# Engineering a nanobody interface with signal peptidase I

The starting design was a 126-residue nanobody (VHH) directed at signal peptidase I from Candidatus Roizmanbacteria. The target sequence may represent a single domain of the enzyme.

Target: MLGFISAFIIASSSMRPSLFKGDVVFTCPTRYVKSGDIITFKRQDTIVTHRALETARTIITKGDANGTPDQVHISKQDVIGKVCFVLPFGRMFHIFFTSA

Starting design: QVQLVESGGGPVEAGGSLRLSCAASGRTFGIPAMAWFRQAPGKEREFLSVLWGPNGRTSIADSVKGRFTMSRDPAKITVYLQMNGLKPEDTAVYYCAALRPRTDVRLRDPDDYADWGQGTQVTVSS

Folding the sequences together gives this model.
Amino acid sequence: MLGFISAFIIASSSMRPSLFKGDVVFTCPTRYVKSGDIITFKRQDTIVTHRALETARTIITKGDANGTPDQVHISKQDVIGKVCFVLPFGRMFHIFFTSA
Amino acid sequence: QVQLVESGGGPVEAGGSLRLSCAASGRTFGIPAMAWFRQAPGKEREFLSVLWGPNGRTSIADSVKGRFTMSRDPAKITVYLQMNGLKPEDTAVYYCAALRPRTDVRLRDPDDYADWGQGTQVTVSS
Repeated sequence: MLGFISAFIIASSSMRPSLFKGDVVFTCPTRYVKSGDIITFKRQDTIVTHRALETARTIITKGDANGTPDQVHISKQDVIGKVCFVLPFGRMFHIFFTSA
Repeated sequence: QVQLVESGGGPVEAGGSLRLSCAASGRTFGIPAMAWFRQAPGKEREFLSVLWGPNGRTSIADSVKGRFTMSRDPAKITVYLQMNGLKPEDTAVYYCAALRPRTDVRLRDPDDYADWGQGTQVTVSS
């Protein structure tokens, strides 16, 4: 058992084309978030998987499909982990069902 | 499927302490978080605390902050709830739950938890 790695099914399209709804991301522990990392983080009482843009005292995040960065900045304490592996089930489903 | 088994409940006098345990078994790989809820008779399940798998950090509800602490055994998927300064209003069935492995879940919403234990009764006498 590896209690430090978490699996999340992506529930939205905000990270297209990098992540599709239905993809499974694996979130690994991280001591350091770099710009460009895809991170899973707590925002208020919900969970979001977006890209880290800037990593200073706060972290500015953005969904890849969104036009602007997320307006609520997060602290390092809000970071659950870094996406370290993706099972692209959502992408595969999209290709199968929308490519015709 | 994850099986969750709570233990450590029972009678306790007001001001006393209890430590609840929740052991997870089955398909435990990838569980993003474990949480404690409680339910008093005739009331809805109340969120108490959540612990995240990757970083071990916890969040605790304001109603029990300062009295309850959540922790885990990193060698096992076992989580604990240390309850101090117990009051009669803490009397409830206490449940352990595993968070649905999805983004956009609401941490305080019982419907966003996929697996639940059977619960352990805590009864605080005055």

Residues are numbered sequentially along each chain, not by an antibody scheme. All structures were predicted, and every effect described rests on a model's score for the interface, not on a measurement.

The nanobody lay across several of the target's strands. CDR1 met the N-terminal segment, with binder Gly30 and Ile31 hydrogen bonding to target Ala7 and Ser6. CDR2 covered target Phe4, Ile47 and Ile80. CDR3 paired its backbone with target Ile9 on one hand and Asp45 and Ile47 on the other, and binder Arg108 formed a salt bridge with Asp45.

Each variant was made from the running best, initially the starting design, and its substitutions were kept only if it scored above that design. All substitutions were in the binder.

## CDR1 and CDR2 at the target's N-terminus

The CDR1 substitution F29Y scored below the running best. Phe29 had packed against target Leu2 and Phe26, whereas Tyr29 kept no consistent contact with the target. Tyrosine differs only by a hydroxyl, which is costly to bury without a hydrogen-bonding partner and probably suited this nonpolar patch poorly.

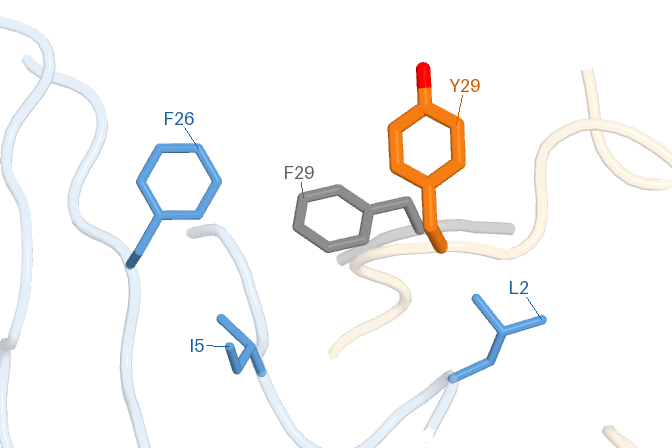
F29Y is shown with the old side chain in gray, the new one in orange, and target Leu2, Ile5 and Phe26 in blue. These views use one predicted model apiece and draw its polar contacts as dashes; the text follows the consensus of the predictions, so the two can differ.

G53R, in CDR2, was predicted to be neutral. Gly53 had only grazed target Gly3, Phe4 and Ser6. Arg53 hydrogen bonded to the backbone of Gly3, and neighbouring Pro54 gained contact with target Pro29. The position evidently had room for a long side chain, but the new bond may have done little more than repay the cost of fixing a flexible arginine in place.

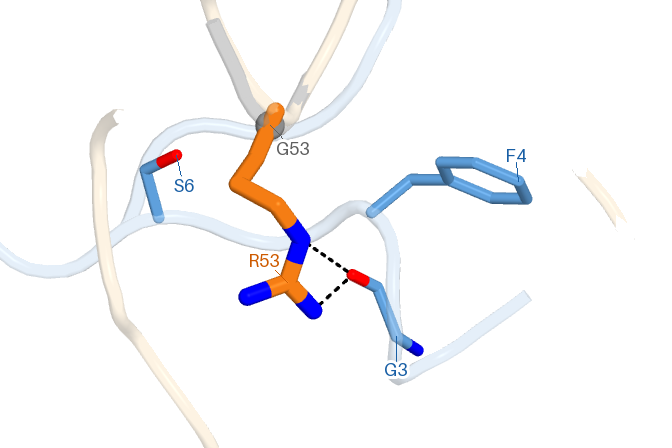
G53R is shown beside target Gly3, Phe4 and Ser6.

## CDR3 and CDR2 along the target's strands

T103R, in CDR3, gave a large predicted loss. Thr103 had made a backbone hydrogen bond with target Ile9, while its side chain bonded to the backbone of Ala11. With arginine, the model could no longer place the nanobody reliably. A long, charged side chain probably could not fit where the short threonine had approached the target's main chain.

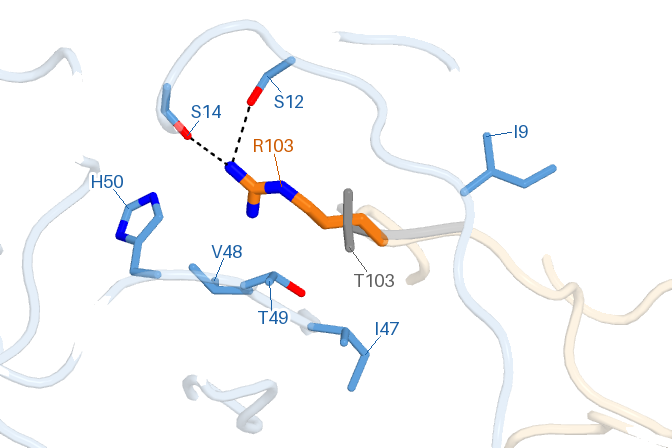
T103R is shown among target Ile9, Ser12, Ile47, Thr49 and His50.

T103A was predicted to be deleterious, though less severely. Ala103 preserved the backbone bond with target Ile9 but had no hydroxyl to offer Ala11. The hydrogen bond from the backbone of binder Val105 to target Thr46 also disappeared. Small size alone was therefore insufficient, and the threonine hydroxyl may have helped to align the adjoining stretch of CDR3.

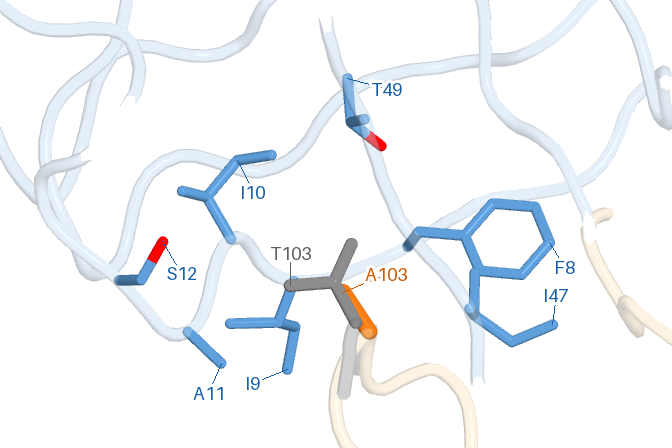
T103A is shown with target Phe8, Ile9, Ala11 and Ile47.

The double variant S59M/V105D scored far below the running best. In CDR2, Ser59 had hydrogen bonded to target Lys42. In CDR3, Val105 had packed on target Ile47 while bonding to Thr46 through its backbone. The variant had no dependable binding mode. Placing a carboxylate against isoleucine is a plausible cause, but methionine also removed a hydroxyl, and the two effects could not be separated.

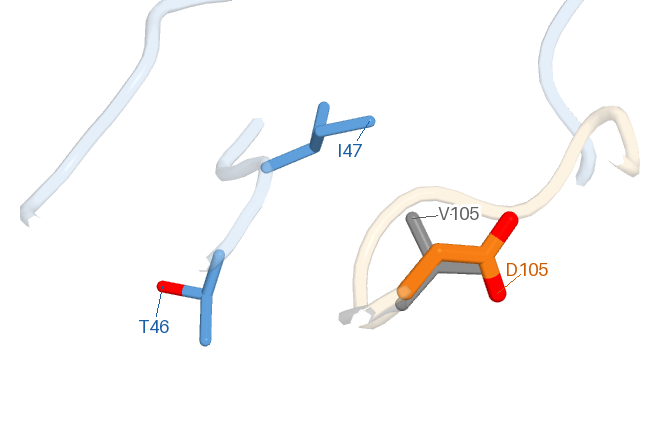
V105D is shown next to target Thr46 and Ile47.

W52R/G53L, a pair of CDR2 substitutions, scored about level with the running best. Trp52 had rested on target Ile47 and Ile80. Arg52 kept Ile80, exchanged Ile47 for Lys42, and hydrogen bonded to the backbone of Gln77, while Leu53 packed on target Phe4, which glycine had only brushed.

Elsewhere, binder Phe29 gained contact with target Ile5, and binder Arg102 with Ile9. Binder Val105 traded its bond to Thr46 for a backbone bond with Ile47, and Ser59 lost its bond to Lys42. The gains and losses apparently cancelled, showing that extensive rearrangement need not mean improvement.

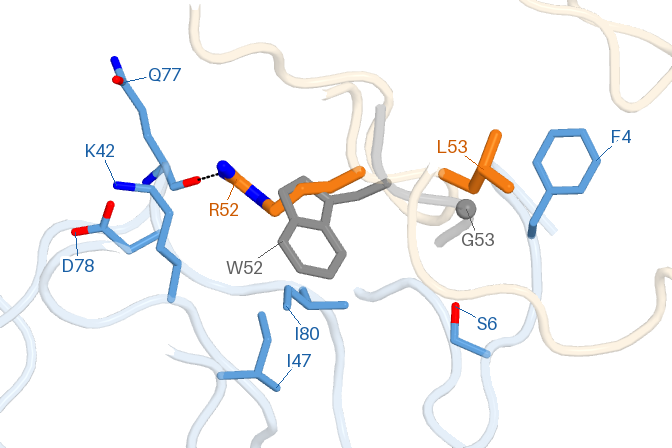
W52R/G53L is shown with target Phe4, Lys42, Ile47, Gln77 and Ile80.

For V105Y, the predicted loss was large. Replacing the compact valine that lay against target Ile47 left the complex without a well-defined orientation. Because this substitution was made alone, it showed that position 105 was sensitive in its own right. The aromatic ring was probably too bulky to let the backbone stay close to target Thr46.

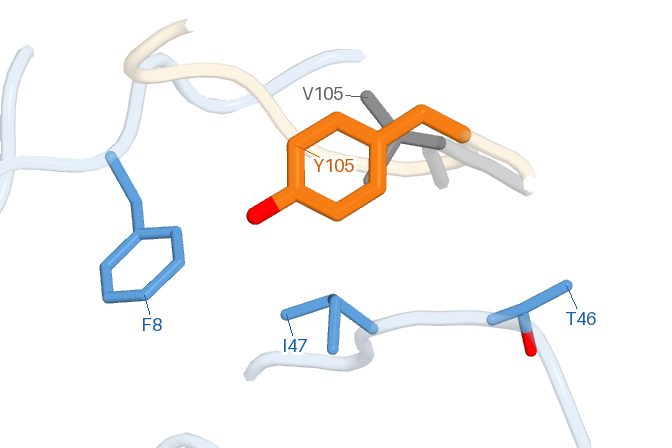
V105Y is shown near target Phe8, Thr46 and Ile47.

R57G/T103Y was predicted to be strongly deleterious. It removed the CDR2 side chain that had packed on target Gln77 and put a large ring in place of the threonine that bonded to Ala11. No reliable docking emerged. Crowding at position 103 would agree with the T103R result, although the loss of Arg57 may also have contributed.

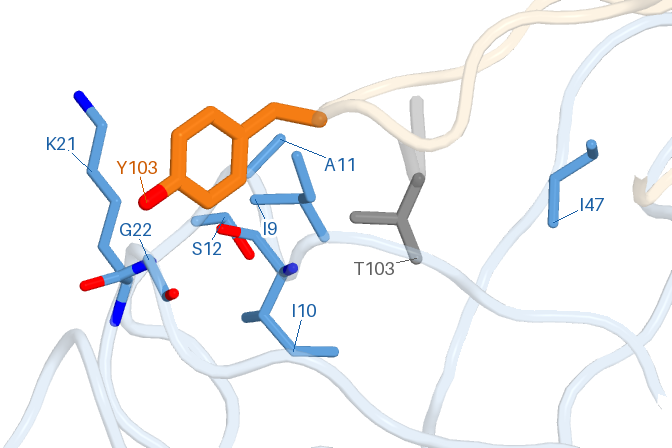
T103Y, laid onto the earlier design's pose, is shown with target Ile9, Ala11, Ser12 and Ile47.

S59D/T103M likewise scored far below the running best. Aspartate might in principle have paired with target Lys42, the partner of Ser59, but the model settled on no convincing arrangement in which to assess this. Methionine could not reproduce the bond from Thr103 to target Ala11. That offered a likely explanation, without excluding harm from Asp59.

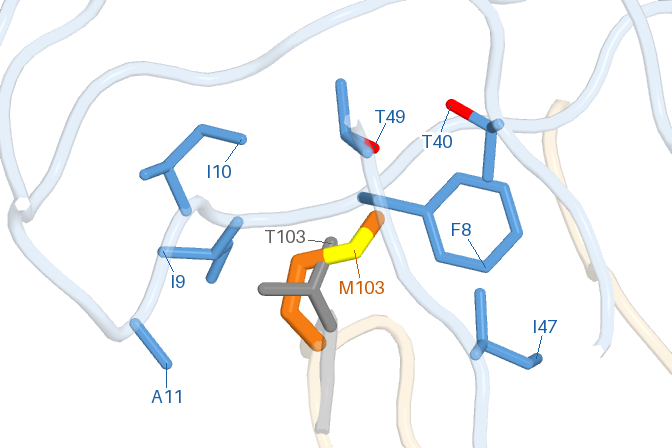
T103M is shown among target Phe8, Ile9, Ala11, Ile47 and Thr49.

## The surface around target Phe8 and Ile9

P32V, in CDR1, produced a large predicted loss. Pro32 had packed against target Phe8, and with valine the nanobody's placement became uncertain. Both side chains are small and nonpolar, so hydrophobicity explains little here. Proline also restricts the backbone, and it may have shaped the loop so that binder Gly30 and Ile31 could bond to the target.

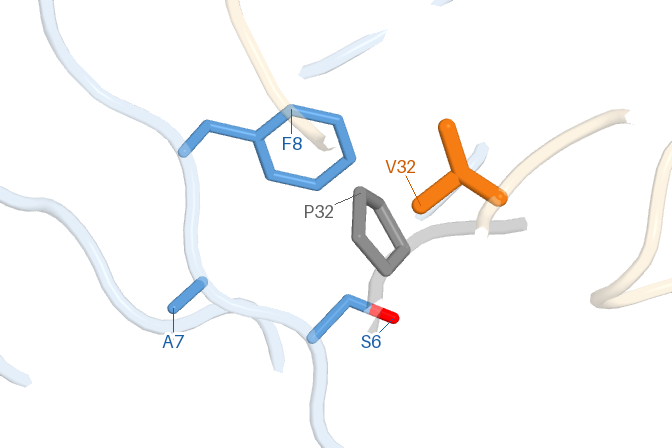
P32V is shown beside target Ser6, Ala7 and Phe8.

T103I scored below the running best. Ile103 retained the backbone bond with target Ile9 and packed against Phe8, Ile10, Ile47, Val48 and Thr49. However, the side-chain bond to target Ala11 was gone, and binder Asp104 no longer touched that residue. Isoleucine shares threonine's β-branching but lacks its hydroxyl. Together with T103A, this suggested that the polar bond was worth more than added nonpolar contact.

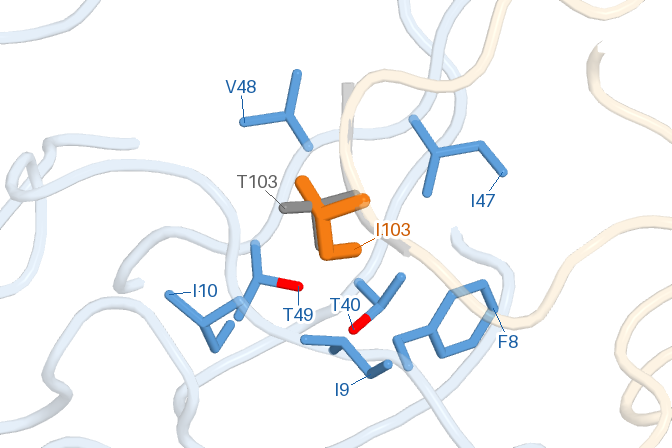
T103I is shown among target Phe8, Ile9, Ile10, Ile47, Val48 and Thr49.

The CDR3 pair P101L/V105I was predicted to be highly deleterious. Pro101 had made a backbone bond with target Ile9, and Val105 had sat on Ile47, but the variant could not be docked with confidence. Leucine may have loosened the loop, or isoleucine's extra carbon may have crowded a close fit. Neither was tested alone, so even the conservative V105I remained unresolved.

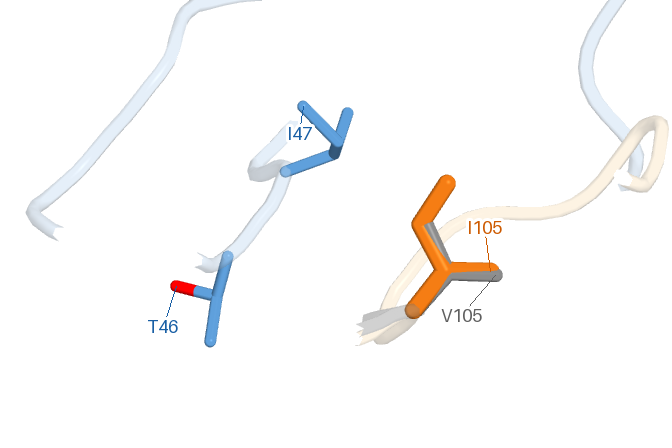
V105I is shown against target Thr46 and Ile47.

## Contacts near target Ala11 and Ile47

D104F, in CDR3, left the prediction essentially unchanged. Asp104 had packed on target Ala11 and made a backbone bond with Ile47. Phe104 kept that bond and packed on Ser12 and Val48 instead. Tolerance of so different a residue suggested that this side chain had room to move while the main chain held the loop in place.

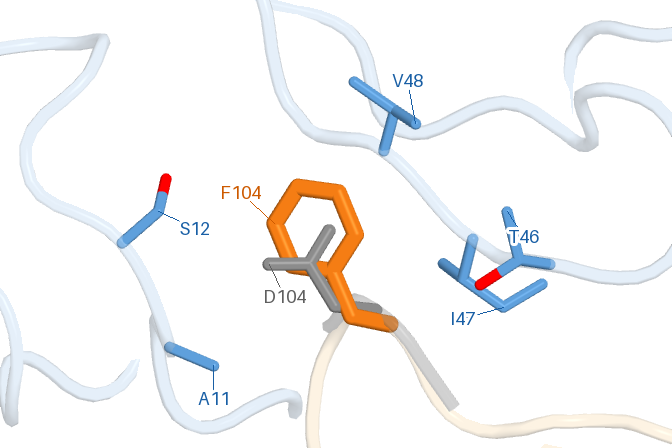
D104F is shown with target Ala11, Ser12, Ile47 and Val48.

With R102G came a large predicted loss. Arg102 had made only glancing contact with target Phe8, Ile9, Ala11 and Ile47, yet the glycine variant lacked a well-determined binding mode. Those light contacts do not explain the size of the effect. Glycine may have made CDR3 too flexible between Pro101 and Thr103, both of which bonded to target Ile9.

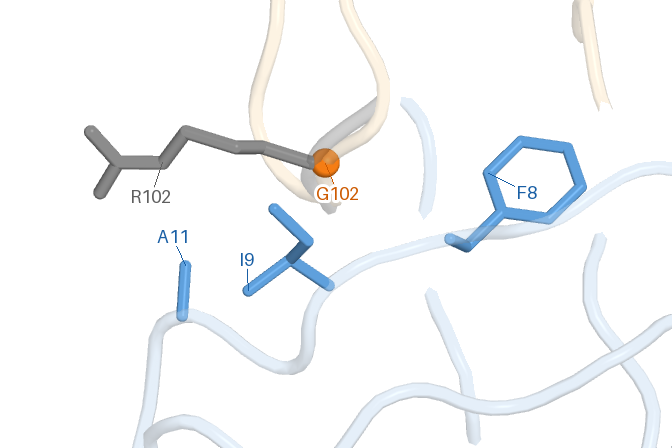
R102G is shown near target Phe8, Ile9 and Ala11.

W52F/D104N scored far above the running best and replaced it. Phe52 kept tryptophan's packing on target Ile47 and Ile80 and added Lys42. Asn104 made the same contacts as aspartate, with Ala11 and the backbone of Ile47. Binder Arg102 now packed on target Ile9, while the bond between binder Ser59 and target Lys42 was lost.

The smaller ring may have seated better between the isoleucines and the aliphatic stem of the lysine. The contact changes were modest for such a gain, however, and neither substitution could be credited separately. Both were carried forward.

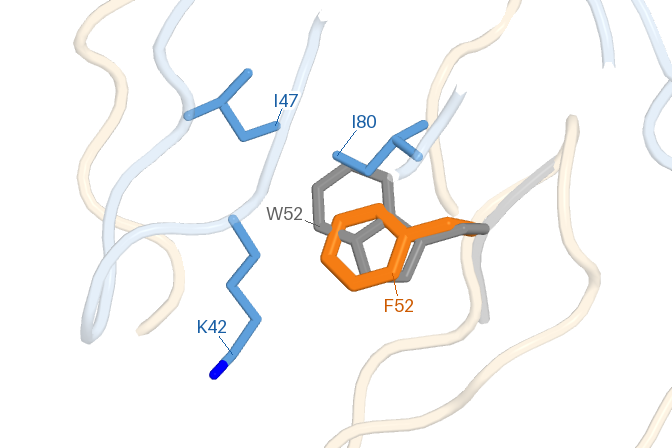
W52F is shown with target Lys42, Ile47 and Ile80.

N104E, made on this new background, gave a further predicted gain and was retained. Like asparagine, Glu104 packed on target Ala11 and made a backbone bond with Ile47, so the contacts did not account for the improvement. Its longer side chain may have let the polar end lie more comfortably in solvent. The result also argued against any simple need to remove negative charge here.

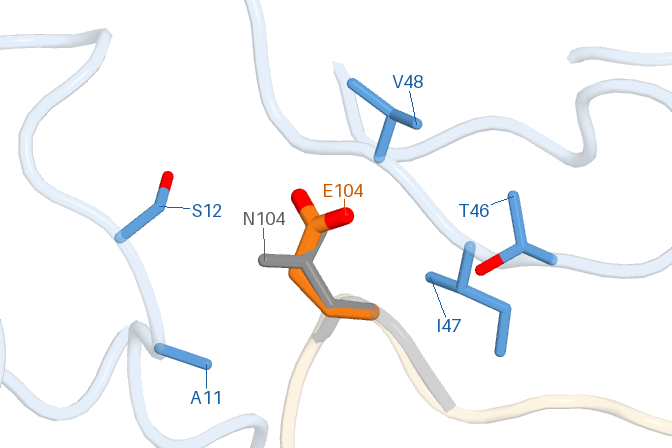
N104E is shown with target Ala11, Ser12, Thr46, Ile47 and Val48.

## What the target asks of a binder

The best design overall carried W52F/D104E. It scored far above the starting design, and its interface was predicted with confidence.

Final design: QVQLVESGGGPVEAGGSLRLSCAASGRTFGIPAMAWFRQAPGKEREFLSVLFGPNGRTSIADSVKGRFTMSRDPAKITVYLQMNGLKPEDTAVYYCAALRPRTEVRLRDPDDYADWGQGTQVTVSS

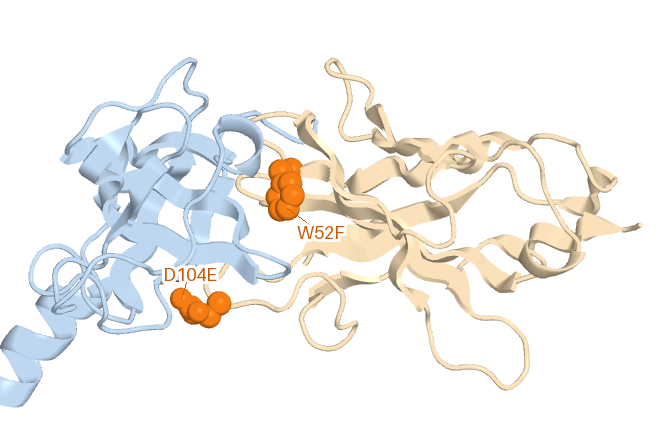
The final complex is shown with the target in pale blue, the binder in pale orange, and the side chains changed from the start (W52F/D104E) as orange spheres.

The predictions favor a binder that pairs its backbone with the target's strands. Binder Gly30 bonded to target Ala7, Pro101 and Thr103 to Ile9, Glu104 to Ile47, and Leu107 to Asp45, with which Arg108 also kept its salt bridge. Along CDR3, the preferred residues were threonine at 103, with its hydroxyl reaching target Ala11, and compact, nonpolar valine at 105 against Ile47. Pro32 and Arg102 appeared important, possibly for loop shape.

Around this core, the predictions favor phenylalanine at binder position 29, against target Phe26, and the combination of Phe52, against Lys42, Ile47 and Ile80, with Glu104 beside Ala11. Position 53 accepted larger residues without evident benefit, and the bond from Ser59 to target Lys42 appeared dispensable. The changes to avoid are an added hydroxyl at 29, valine at 32, glycine at 102, a bulky or purely nonpolar residue at 103, and a large ring at 105.